User: The target is the ATPase subunit of an ABC-type multidrug transport system from Actinomadura.

Target sequence: MNPEPADTTPPVTTTPAADGTIGGIAPSAAGPAAGPGADGGRSGTGADEHASPALRVAAEGLTLRGARGPVFQDVSFSVPAGELAVISGVAGTGRTSLLLTLGGRMKPTSGTATVGDLELPGRLRAVQRVTSLGVVANVTDLDPTLTVREHLSEALDLREGLFGRWRGRGDRIRRALERVGLDVAPGTFAQDLLPDETQLLGAAIGLTGAPGVLLLDDVDEGLPPARQRALWERLRAVADSGATVLATCHDPEPAEGLARHVLILPDPRDALLEETSR

Starting minibinder: MEELIREYRRIMEEFKREYRKLIREKRGPEEYREVAERFRRAMEETLAKLEEELRRYVEGDPEGEEAVERFRKRAYRLADRVIEQAYIPFKLFQ

Computed backbone of the complex, before any changes:
């Protein structure tokens, strides 16, 4: 007996093969959970089974040098698990590089960092697995021709593979959007998003991996001042929901009272001038 | 069908293993590109066979043919995204 009726909602890209080992071509038998004993998809249940605990982040003397001198130098800070931290600085102060270093995607020249119990630079790959990037220009750009839903579905495919567990995907996508407060139709193309909506989609994509730390870059870029405070309120709510959030920006003032930790990066040219004057 | 899905998963795991080796051995972007190209070729071969089997299964059904096309686009896009995401550390070491 087929336990569930055919799903008449949008075309499902999965179909059971003769033995149930391949899906994605015709409607799946695993449509919305409606049978007796279905959990009903309570948000707490999803968090308990698929979420990583929020992780603390700390750095001690963290330095990255490039061919033209320091990108950032002597950075020390500590962010408790589940809190929002702001990393502020003008252009050229190494905000993006610091974010990528804390995510294990760049190796620091000297100093150390910890993400939870994982120490950098020795545990780069382990840190990559527990941290997620949002939109980082020229590193993790969105595809303008994909919709919000398509972006989130692709993020789940990256975690689970093309033939991984797809049951409950609609609920996971919905919860990710709710968690960041992105209120657009899921069929909206990424190219039609406002700058703050683009950042929130990037955050939602990052959250599908259940990271201990969410890394968001340049969150105030292109955003009029009237919308900056509201964006920070949503990022604070993401942190309050059980993620550590590190976000870079130009101007930390709109985040006042929302972020407990503000790091202002010094201009690396000032450090170089100090060295040269010796 | 089952064998092809198993082969898809093996190719994905082999890429992850090769990627970890490149990171551990501190290899550069040229060595990454070689690994990524082997992964892309193997994946394209396997996906083409999967697509062929799926089209035979749905032959004559326009809705089925459309679903196979959506599968093809999604599968190839995913392989590209895997390569792009794994490239980030090597891109930053230029």
């Amino acid at each position: 007996m087929n336990p569930e009726p055919a799903d008449t909602t949008p075309p499902v890209t999965t179909t059971p093969a003769a033995d149930g080992t391949i899906g994605g071509i015709a409607p799946s038998a695993a449509g919305p959970a409606a049978g007796p004993g279905a959990d009903g998809g309570r948000s707490g249940t999803g968090a308990d089974e698929h979420a990583s605990p929020a992780l603390r982040v700390a750095a001690e003397g963290l330095t990255l040098r490039g061919a033209r001198g320091p990108v950032f130098q002597d950075v020390s800070f500590s962010v408790p698990a589940g809190e929002l931290a702001v990393i502020s600085g003008v252009a050229g102060t190494g905000r993006t590089s610091l974010l990528l270093t804390l995510g294990g995607r760049m190796k620091p020249t000297s100093g150390t960092a910890t993400v939870g119990d994982l120490e950098l630079p020795g545990r780069l790959r382990a840190v990559q697995r527990v941290t997620s990037l949002g939109v980082v220009a020229n590193v993790t750009d969105l595809d303008p021709t994909l919709t919000v839903r398509e972006h989130l579905s692709e993020a789940l495919d990256l975690r689970e593979g093309l033939f991984g567990r797809w049951r409950g995907r609609g609920d996971r996508i919905r919860r990710a959007l709710e968690r960041v407060g992105l209120d657009v139709a899921p069929g909206t193309f990424a190219q039609d998003l406002l700058p703050d909506e683009t950042q929130l989609l990037g955050a939602a994509i990052g959250l599908t991996g259940a990271p201990g730390v969410l890394l968001l870059d340049d969150v105030d870029e292109g955003l009029p001042p009237a919308r900056q405070r509201a964006l920070w309120e949503r990022l604070r709510a993401v942190a309050d929901s059980g993620a550590t959030v590190l976000a870079t920006c130009h101007d930390p003032e709109p985040a006042e009272g929302l972020a407990r930790h503000v790091l202002i990066l010094p201009d690396p040219r000032d450090a170089l001038l100090e060295e040269t004057s010796r | 069908m089952e064998e092809l899905i198993r082969e898809y998963r093996r190719i994905m795991e082999e890429f992850k293993r090769e990627y970890r080796k490149l990171i551990r051995e501190k290899r550069g972007p040229e060595e990454y590109r070689e690994v990524a190209e082997r992964f892309r070729r193997a994946m394209e071969e396997t996906l083409a066979k999967l697509e062929e089997e799926l089209r035979r299964y749905v032959e004559g059904d326009p809705e089925g043919e459309e679903a196979v096309e959506r599968f093809r686009k999604r599968a190839y896009r995913l392989a590209d995204r895997v390569i792009e995401q794994a490239y980030i550390p090597f891109k930053l070491f230029q």

All structures and binding effects here are computed rather than measured, and may be mistaken.

In the first trial, what happens to binding when the binder carries tryptophan in place of Tyr8 and tyrosine in place of Gln85?

Reply: Tyr8, in helix 1, rests against the target's Leu162 and Phe163, while Gln85, in helix 3, grazes its Leu158. Binding is predicted to deteriorate. The variant has no reliable placement on the target; either larger side chain might crowd the interface.

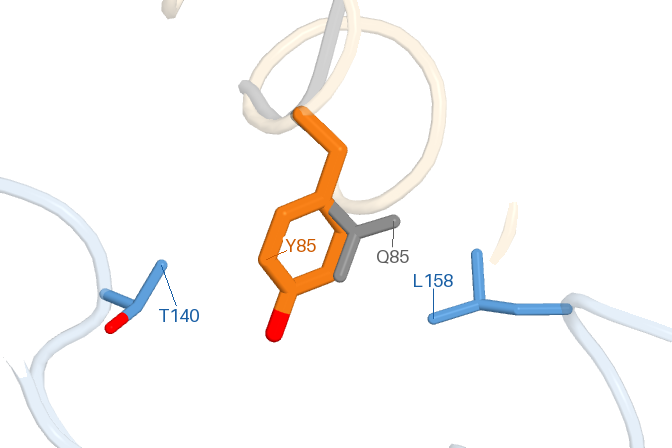
Tyrosine (orange) in place of Gln85 (gray), overlaid on the parent's pose near target Thr140 and Leu158 (blue). Each close-up shows one of several predicted models, with close polar atoms joined by dashes; the text follows the consensus of the predictions, so the two can differ.

User: What does tryptophan in place of Phe71 do to affinity?

Reply: Phe71, in helix 3, contacts target Leu162 and Phe163. Predicted affinity stays about level, so the starting design remains the parent. The binder shifts, tryptophan keeps only Leu162, and binder Ile88 loses target Val139. A larger aromatic seems tolerated without adding anything.

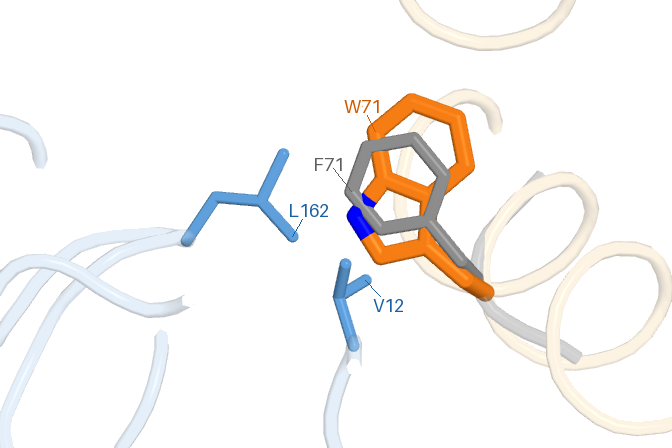
Tryptophan in place of Phe71 near target Val12 and Leu162, with the parent overlaid on the new pose.

User: Do arginine in place of Leu50 and glutamine in place of Phe71 help or hurt?

Reply: Leu50, in helix 2, joins Phe71 against target Phe163. The pair is predicted to hurt badly, leaving no dependable bound arrangement. Polar side chains probably cover this hydrophobic patch poorly, though their separate effects are unknown.

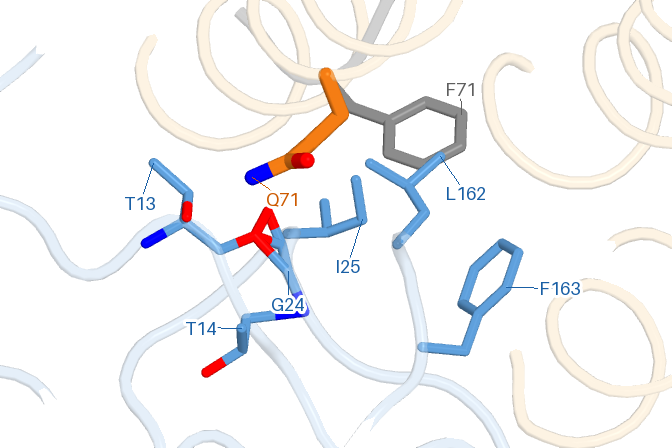
Glutamine in place of Phe71, overlaid on the parent's pose near target Ile25, Leu162 and Phe163.

User: What happens with leucine in place of Ile5 and tyrosine in place of Glu45?

Reply: Ile5, in helix 1, also meets target Phe163; Glu45, in helix 2, has no lasting target contact. Predicted binding deteriorates sharply, and the binder's position becomes uncertain. Different branching at position 5 could spoil the fit, but the tyrosine could also be responsible.

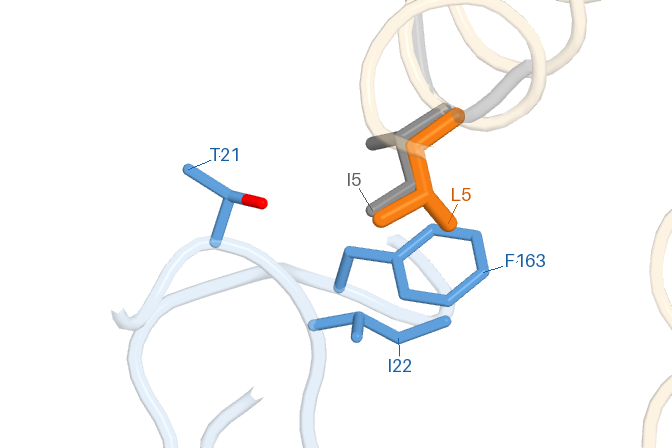
Leucine in place of Ile5, overlaid on the parent's pose near target Thr21, Ile22 and Phe163.

User: What does tyrosine in place of Val82 do to affinity?

Reply: Val82, in helix 3, just brushes target Leu158. The substitution greatly reduces predicted affinity, and no convincing complex emerges. A bulky phenol ring may not fit where the compact valine sits.

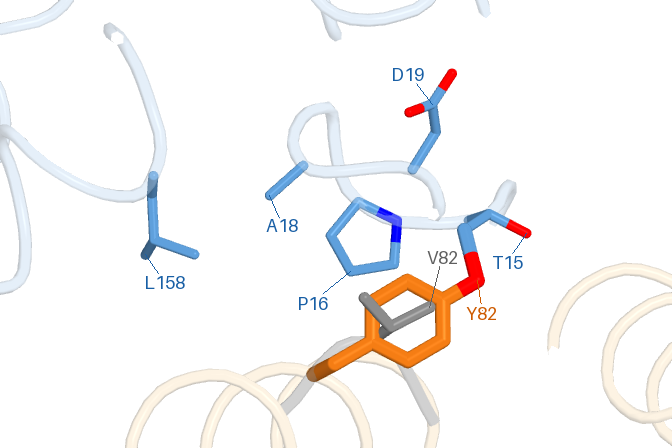
Tyrosine in place of Val82, near target Pro16, Asp19 and Leu158.

User: Does lysine in place of Arg77 help or hurt?

Reply: Arg77, in helix 3, lies against target Leu146 and Glu154. Lysine is predicted to hurt severely, with no trustworthy pose. Both are positive, so arginine's reach or its flat, hydrogen-bonding guanidinium group probably matters beyond charge.

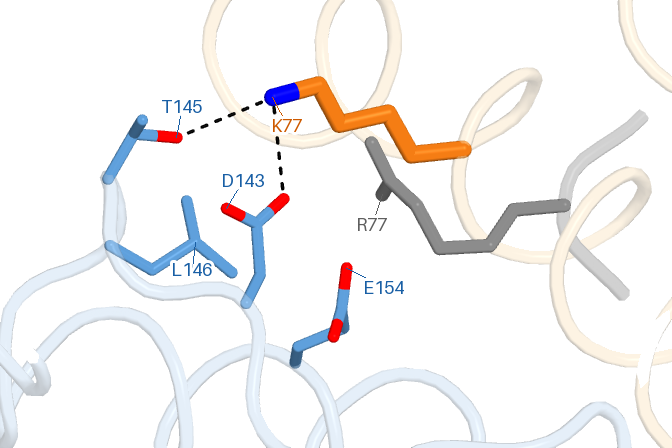
Lysine in place of Arg77, near target Asp143, Leu146 and Glu154.

User: How does binding respond to valine in place of Tyr8 and histidine in place of Leu78?

Reply: Tyr8 covers target Leu162 and Phe163, and Leu78, in helix 3, nestles against target Asp157, Leu158 and Leu162. Binding is expected to deteriorate greatly, and the binder cannot be placed reliably. The shorter valine, the more polar histidine or both may weaken the packing around Leu162.

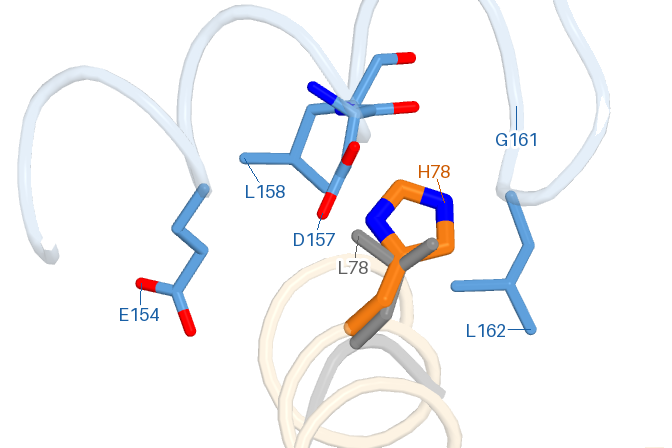
Histidine in place of Leu78, overlaid on the parent's pose near target Asp157, Leu158 and Leu162.

User: What does leucine in place of Gln85 do to affinity?

Reply: Gln85 makes only glancing contact with target Leu158. The substitution raises predicted affinity, and this variant becomes the parent. In a shifted pose, Leu85 settles against Leu158, probably burying that nonpolar side chain better than a polar amide can.

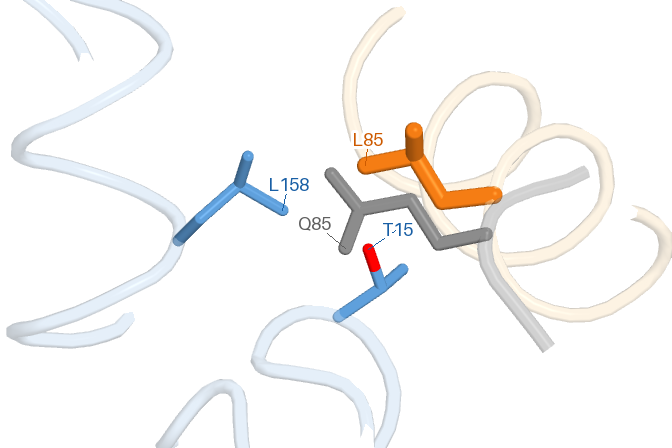
Leucine in place of Gln85, near target Thr15 and Leu158.

User: Does glutamine in place of Arg81 help or hurt?

Reply: Arg81, in helix 3, lies along target Glu154 and Leu158 and forms a salt bridge with the glutamate. Glutamine is predicted to hurt a great deal, leaving the pose unresolved. Being shorter and neutral, it cannot keep the salt bridge, a likely cause of the loss.

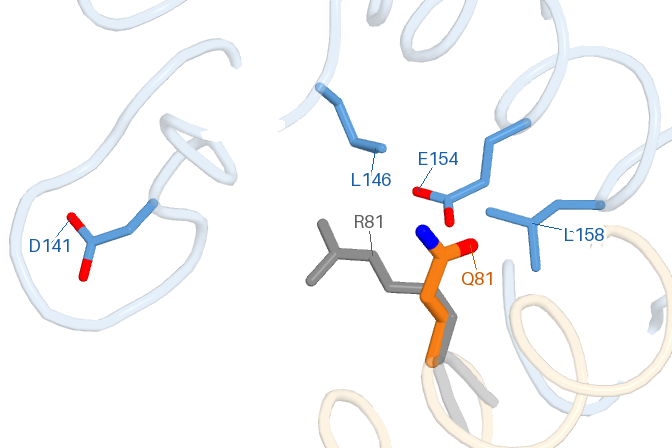
Glutamine in place of Arg81, overlaid on the parent's pose near target Glu154 and Leu158.

User: What happens with methionine in place of Tyr8 and phenylalanine in place of Tyr19?

Reply: Tyr8 contacts target Leu162 and Phe163, whereas Tyr19, further along helix 1, has no consistent target partner. Predicted binding falls steeply, and no clear binding mode remains. Losing the ring at position 8 or the hydroxyl at 19 could matter; this trial cannot separate them.

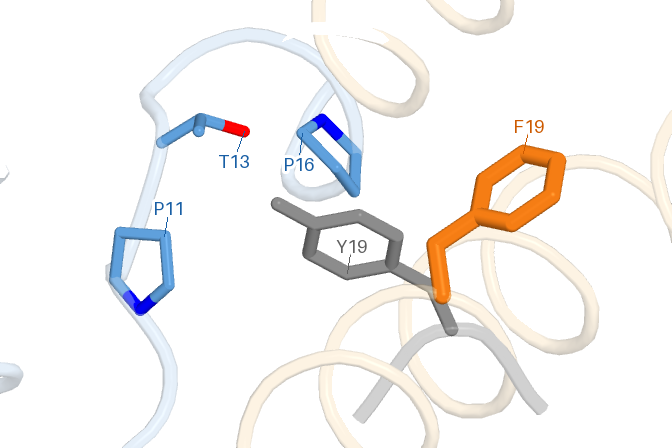
Phenylalanine in place of Tyr19, overlaid on the parent's pose near target Pro11, Thr13 and Pro16.

User: What does glycine in place of Ile88 do to affinity?

Reply: Ile88, in helix 3, leans on target Val139. Glycine strongly reduces computed affinity and yields no credible pose. It removes the hydrophobic side chain and may also loosen the helix.

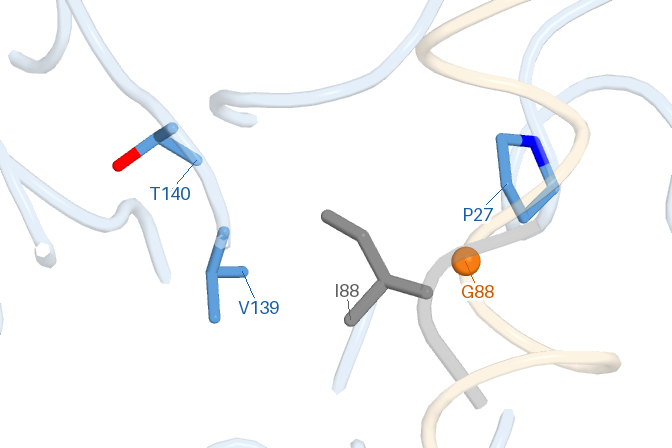
Glycine in place of Ile88, near target Pro27, Val139 and Thr140.

User: Do glutamine in place of Met12 and tyrosine in place of Leu85 help or hurt?

Reply: Met12, in helix 1, skims target Pro16, and Leu85 sits against target Leu158. Together the substitutions are predicted to hurt badly. The binder shifts, with Gln12 making no lasting contact and Tyr85 still meeting Leu158. Tyrosine may fit less well than leucine, but both trials containing it include another substitution.

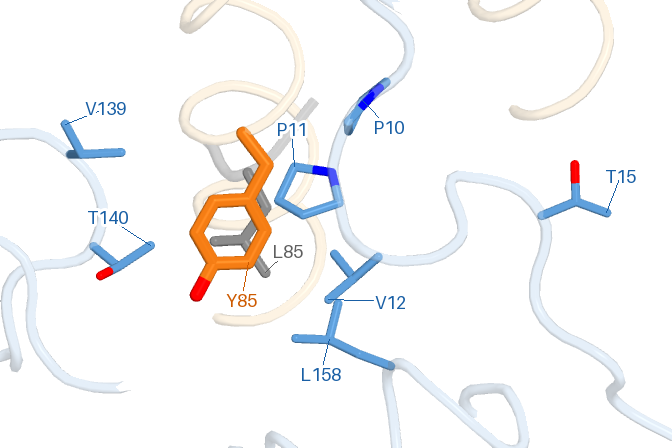
Tyrosine in place of Leu85, near target Val139, Thr140 and Leu158.

User: What happens to binding with glutamate in place of Pro89 and glutamine in place of Phe93?

Reply: Both lie near the end of helix 3. Pro89 has no regular target contact, and Phe93 lightly brushes target Pro3, Glu4, Pro5, Arg105 and Met106. Predicted binding improves greatly, making this the parent.

The pose shifts, and Glu89 forms a salt bridge with target Arg125. Gln93 hydrogen-bonds to the target backbone at Gly104 and rests against Arg105, while binder Lys91 loses its hydrogen bond to the backbone of target Asn138. The new polar contacts probably outweigh that loss, and removing proline may steady the helix, but neither substitution can be credited alone.

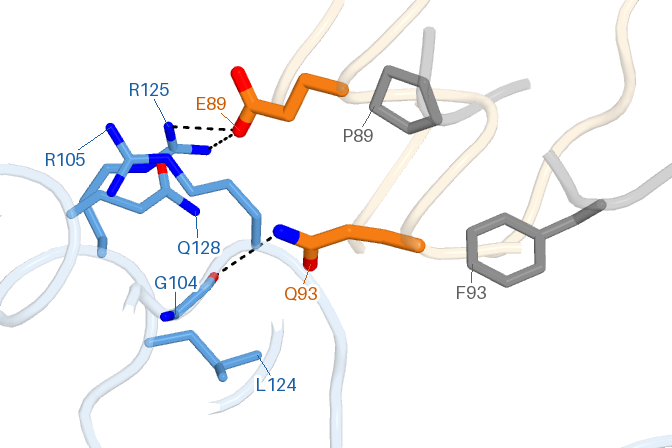
Glutamate in place of Pro89 and glutamine in place of Phe93 near target Gly104, Arg105 and Arg125, with the parent overlaid on the new pose.

User: What do asparagine in place of Arg9 and alanine in place of Glu13 do to affinity?

Reply: In helix 1, Arg9 only just reaches target Phe163, and Glu13 has no persistent target partner. The pair raises predicted affinity and is carried forward. Neither new residue holds a target contact, and as the binder shifts, its Ala75 eases away from target Leu162. The contacts do not explain the gain.

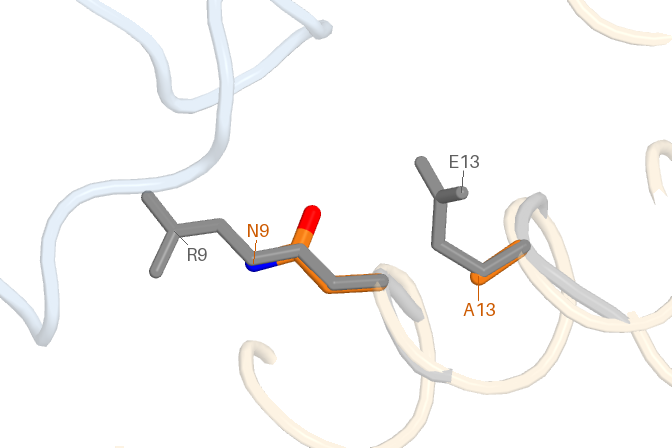
Asparagine in place of Arg9 and alanine in place of Glu13, with the parent overlaid on the new pose and no target residue close enough to draw.

User: Do leucine in place of Lys16 and phenylalanine in place of Leu78 help or hurt?

Reply: Lys16, in helix 1, hydrogen-bonds to the target backbone at Asp19 and touches Ile22. Leu78 meets target Asp157, Leu158 and Leu162. The pair is predicted to hurt.

In the altered pose, Leu16 contacts target Ala18 instead, Phe78 keeps leucine's partners and adds target Pro27, and binder Gln93 loses its bond to target Gly104. The lost hydrogen bonds may cost more than the extra packing provides.

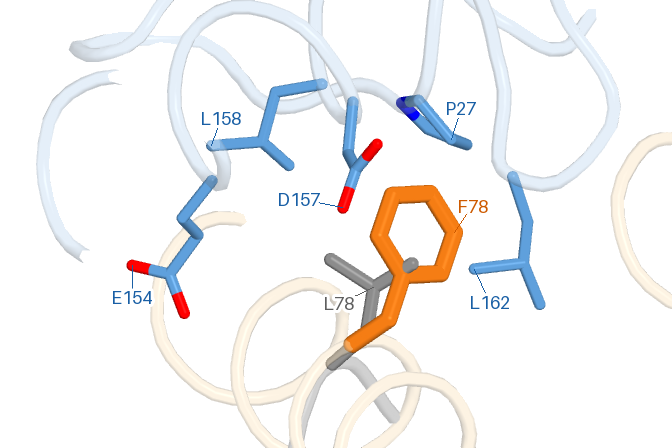
Phenylalanine in place of Leu78, near target Pro27, Asp157, Leu158 and Leu162.

User: What happens when the binder carries lysine in place of Ala75?

Reply: Ala75, in helix 3, now only grazes target Leu162. Predicted binding deteriorates sharply. Lys75 finds no stable target partner, and the binder moves: its Ile5, Tyr8 and Leu50 all lose target Phe163, although its Leu54 picks up that residue and its Ala67 meets target Trp166. A long, charged side chain here probably displaces the hydrophobic cluster.

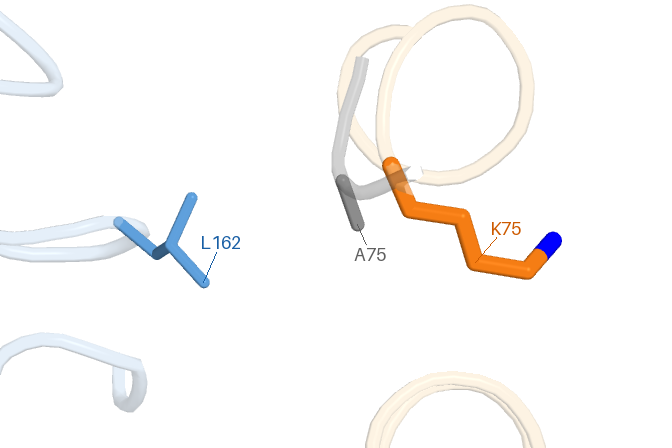
Lysine in place of Ala75, near target Leu162.

User: Which design comes out best, and what does this target want from a binder?

Reply: The best carries asparagine in place of Arg9, alanine in place of Glu13, leucine in place of Gln85, glutamate in place of Pro89 and glutamine in place of Phe93. It is predicted to bind far better than the start, with a confidently modelled interface.

Final sequence: MEELIREYNRIMAEFKREYRKLIREKRGPEEYREVAERFRRAMEETLAKLEEELRRYVEGDPEGEEAVERFRKRAYRLADRVIELAYIEFKLQQ

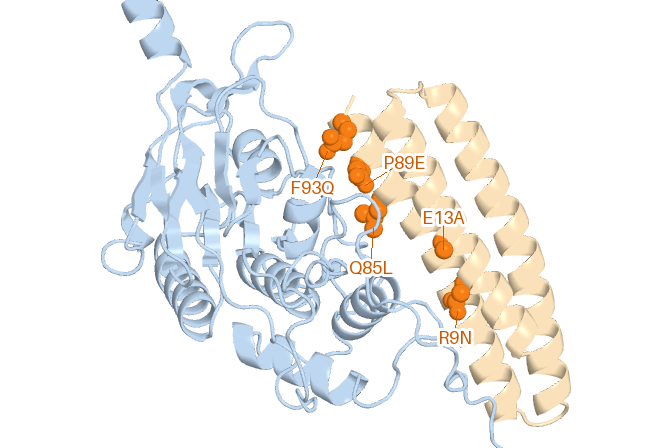
The final complex, with the target pale blue, the binder pale orange and the side chains that differ from the start as orange spheres.

The predictions favor hydrophobic cover for target Leu162 and Phe163, supplied by binder Ile5, Tyr8, Leu50, Phe71 and Leu78, with tryptophan tolerated at 71. This nonpolar face continues along helix 3, where Leu85 meets target Leu158, Ile88 meets target Ile25 and Val139, and Leu92 meets target Leu100 and Met106.

They also favor matched charges: binder Arg74, Arg77 and Arg81 facing the target's acidic Asp143, Glu154 and Asp157, and binder Glu89 facing target Arg125. Binder Lys16, Tyr19, Arg20 and Glu89 hydrogen-bond to the target's loop backbone between Asp19 and Gly24, as Gln93 does at Gly104 and Arg105, though none of these roles is tested in isolation.

The predictions argue against lysine at 75 or 77, glutamine at 81, tyrosine at 82 and glycine at 88. Less certainly, since those substitutions come in pairs, they also discourage replacing Tyr8 or Leu78, putting tyrosine at 85, or making positions 50 and 71 polar.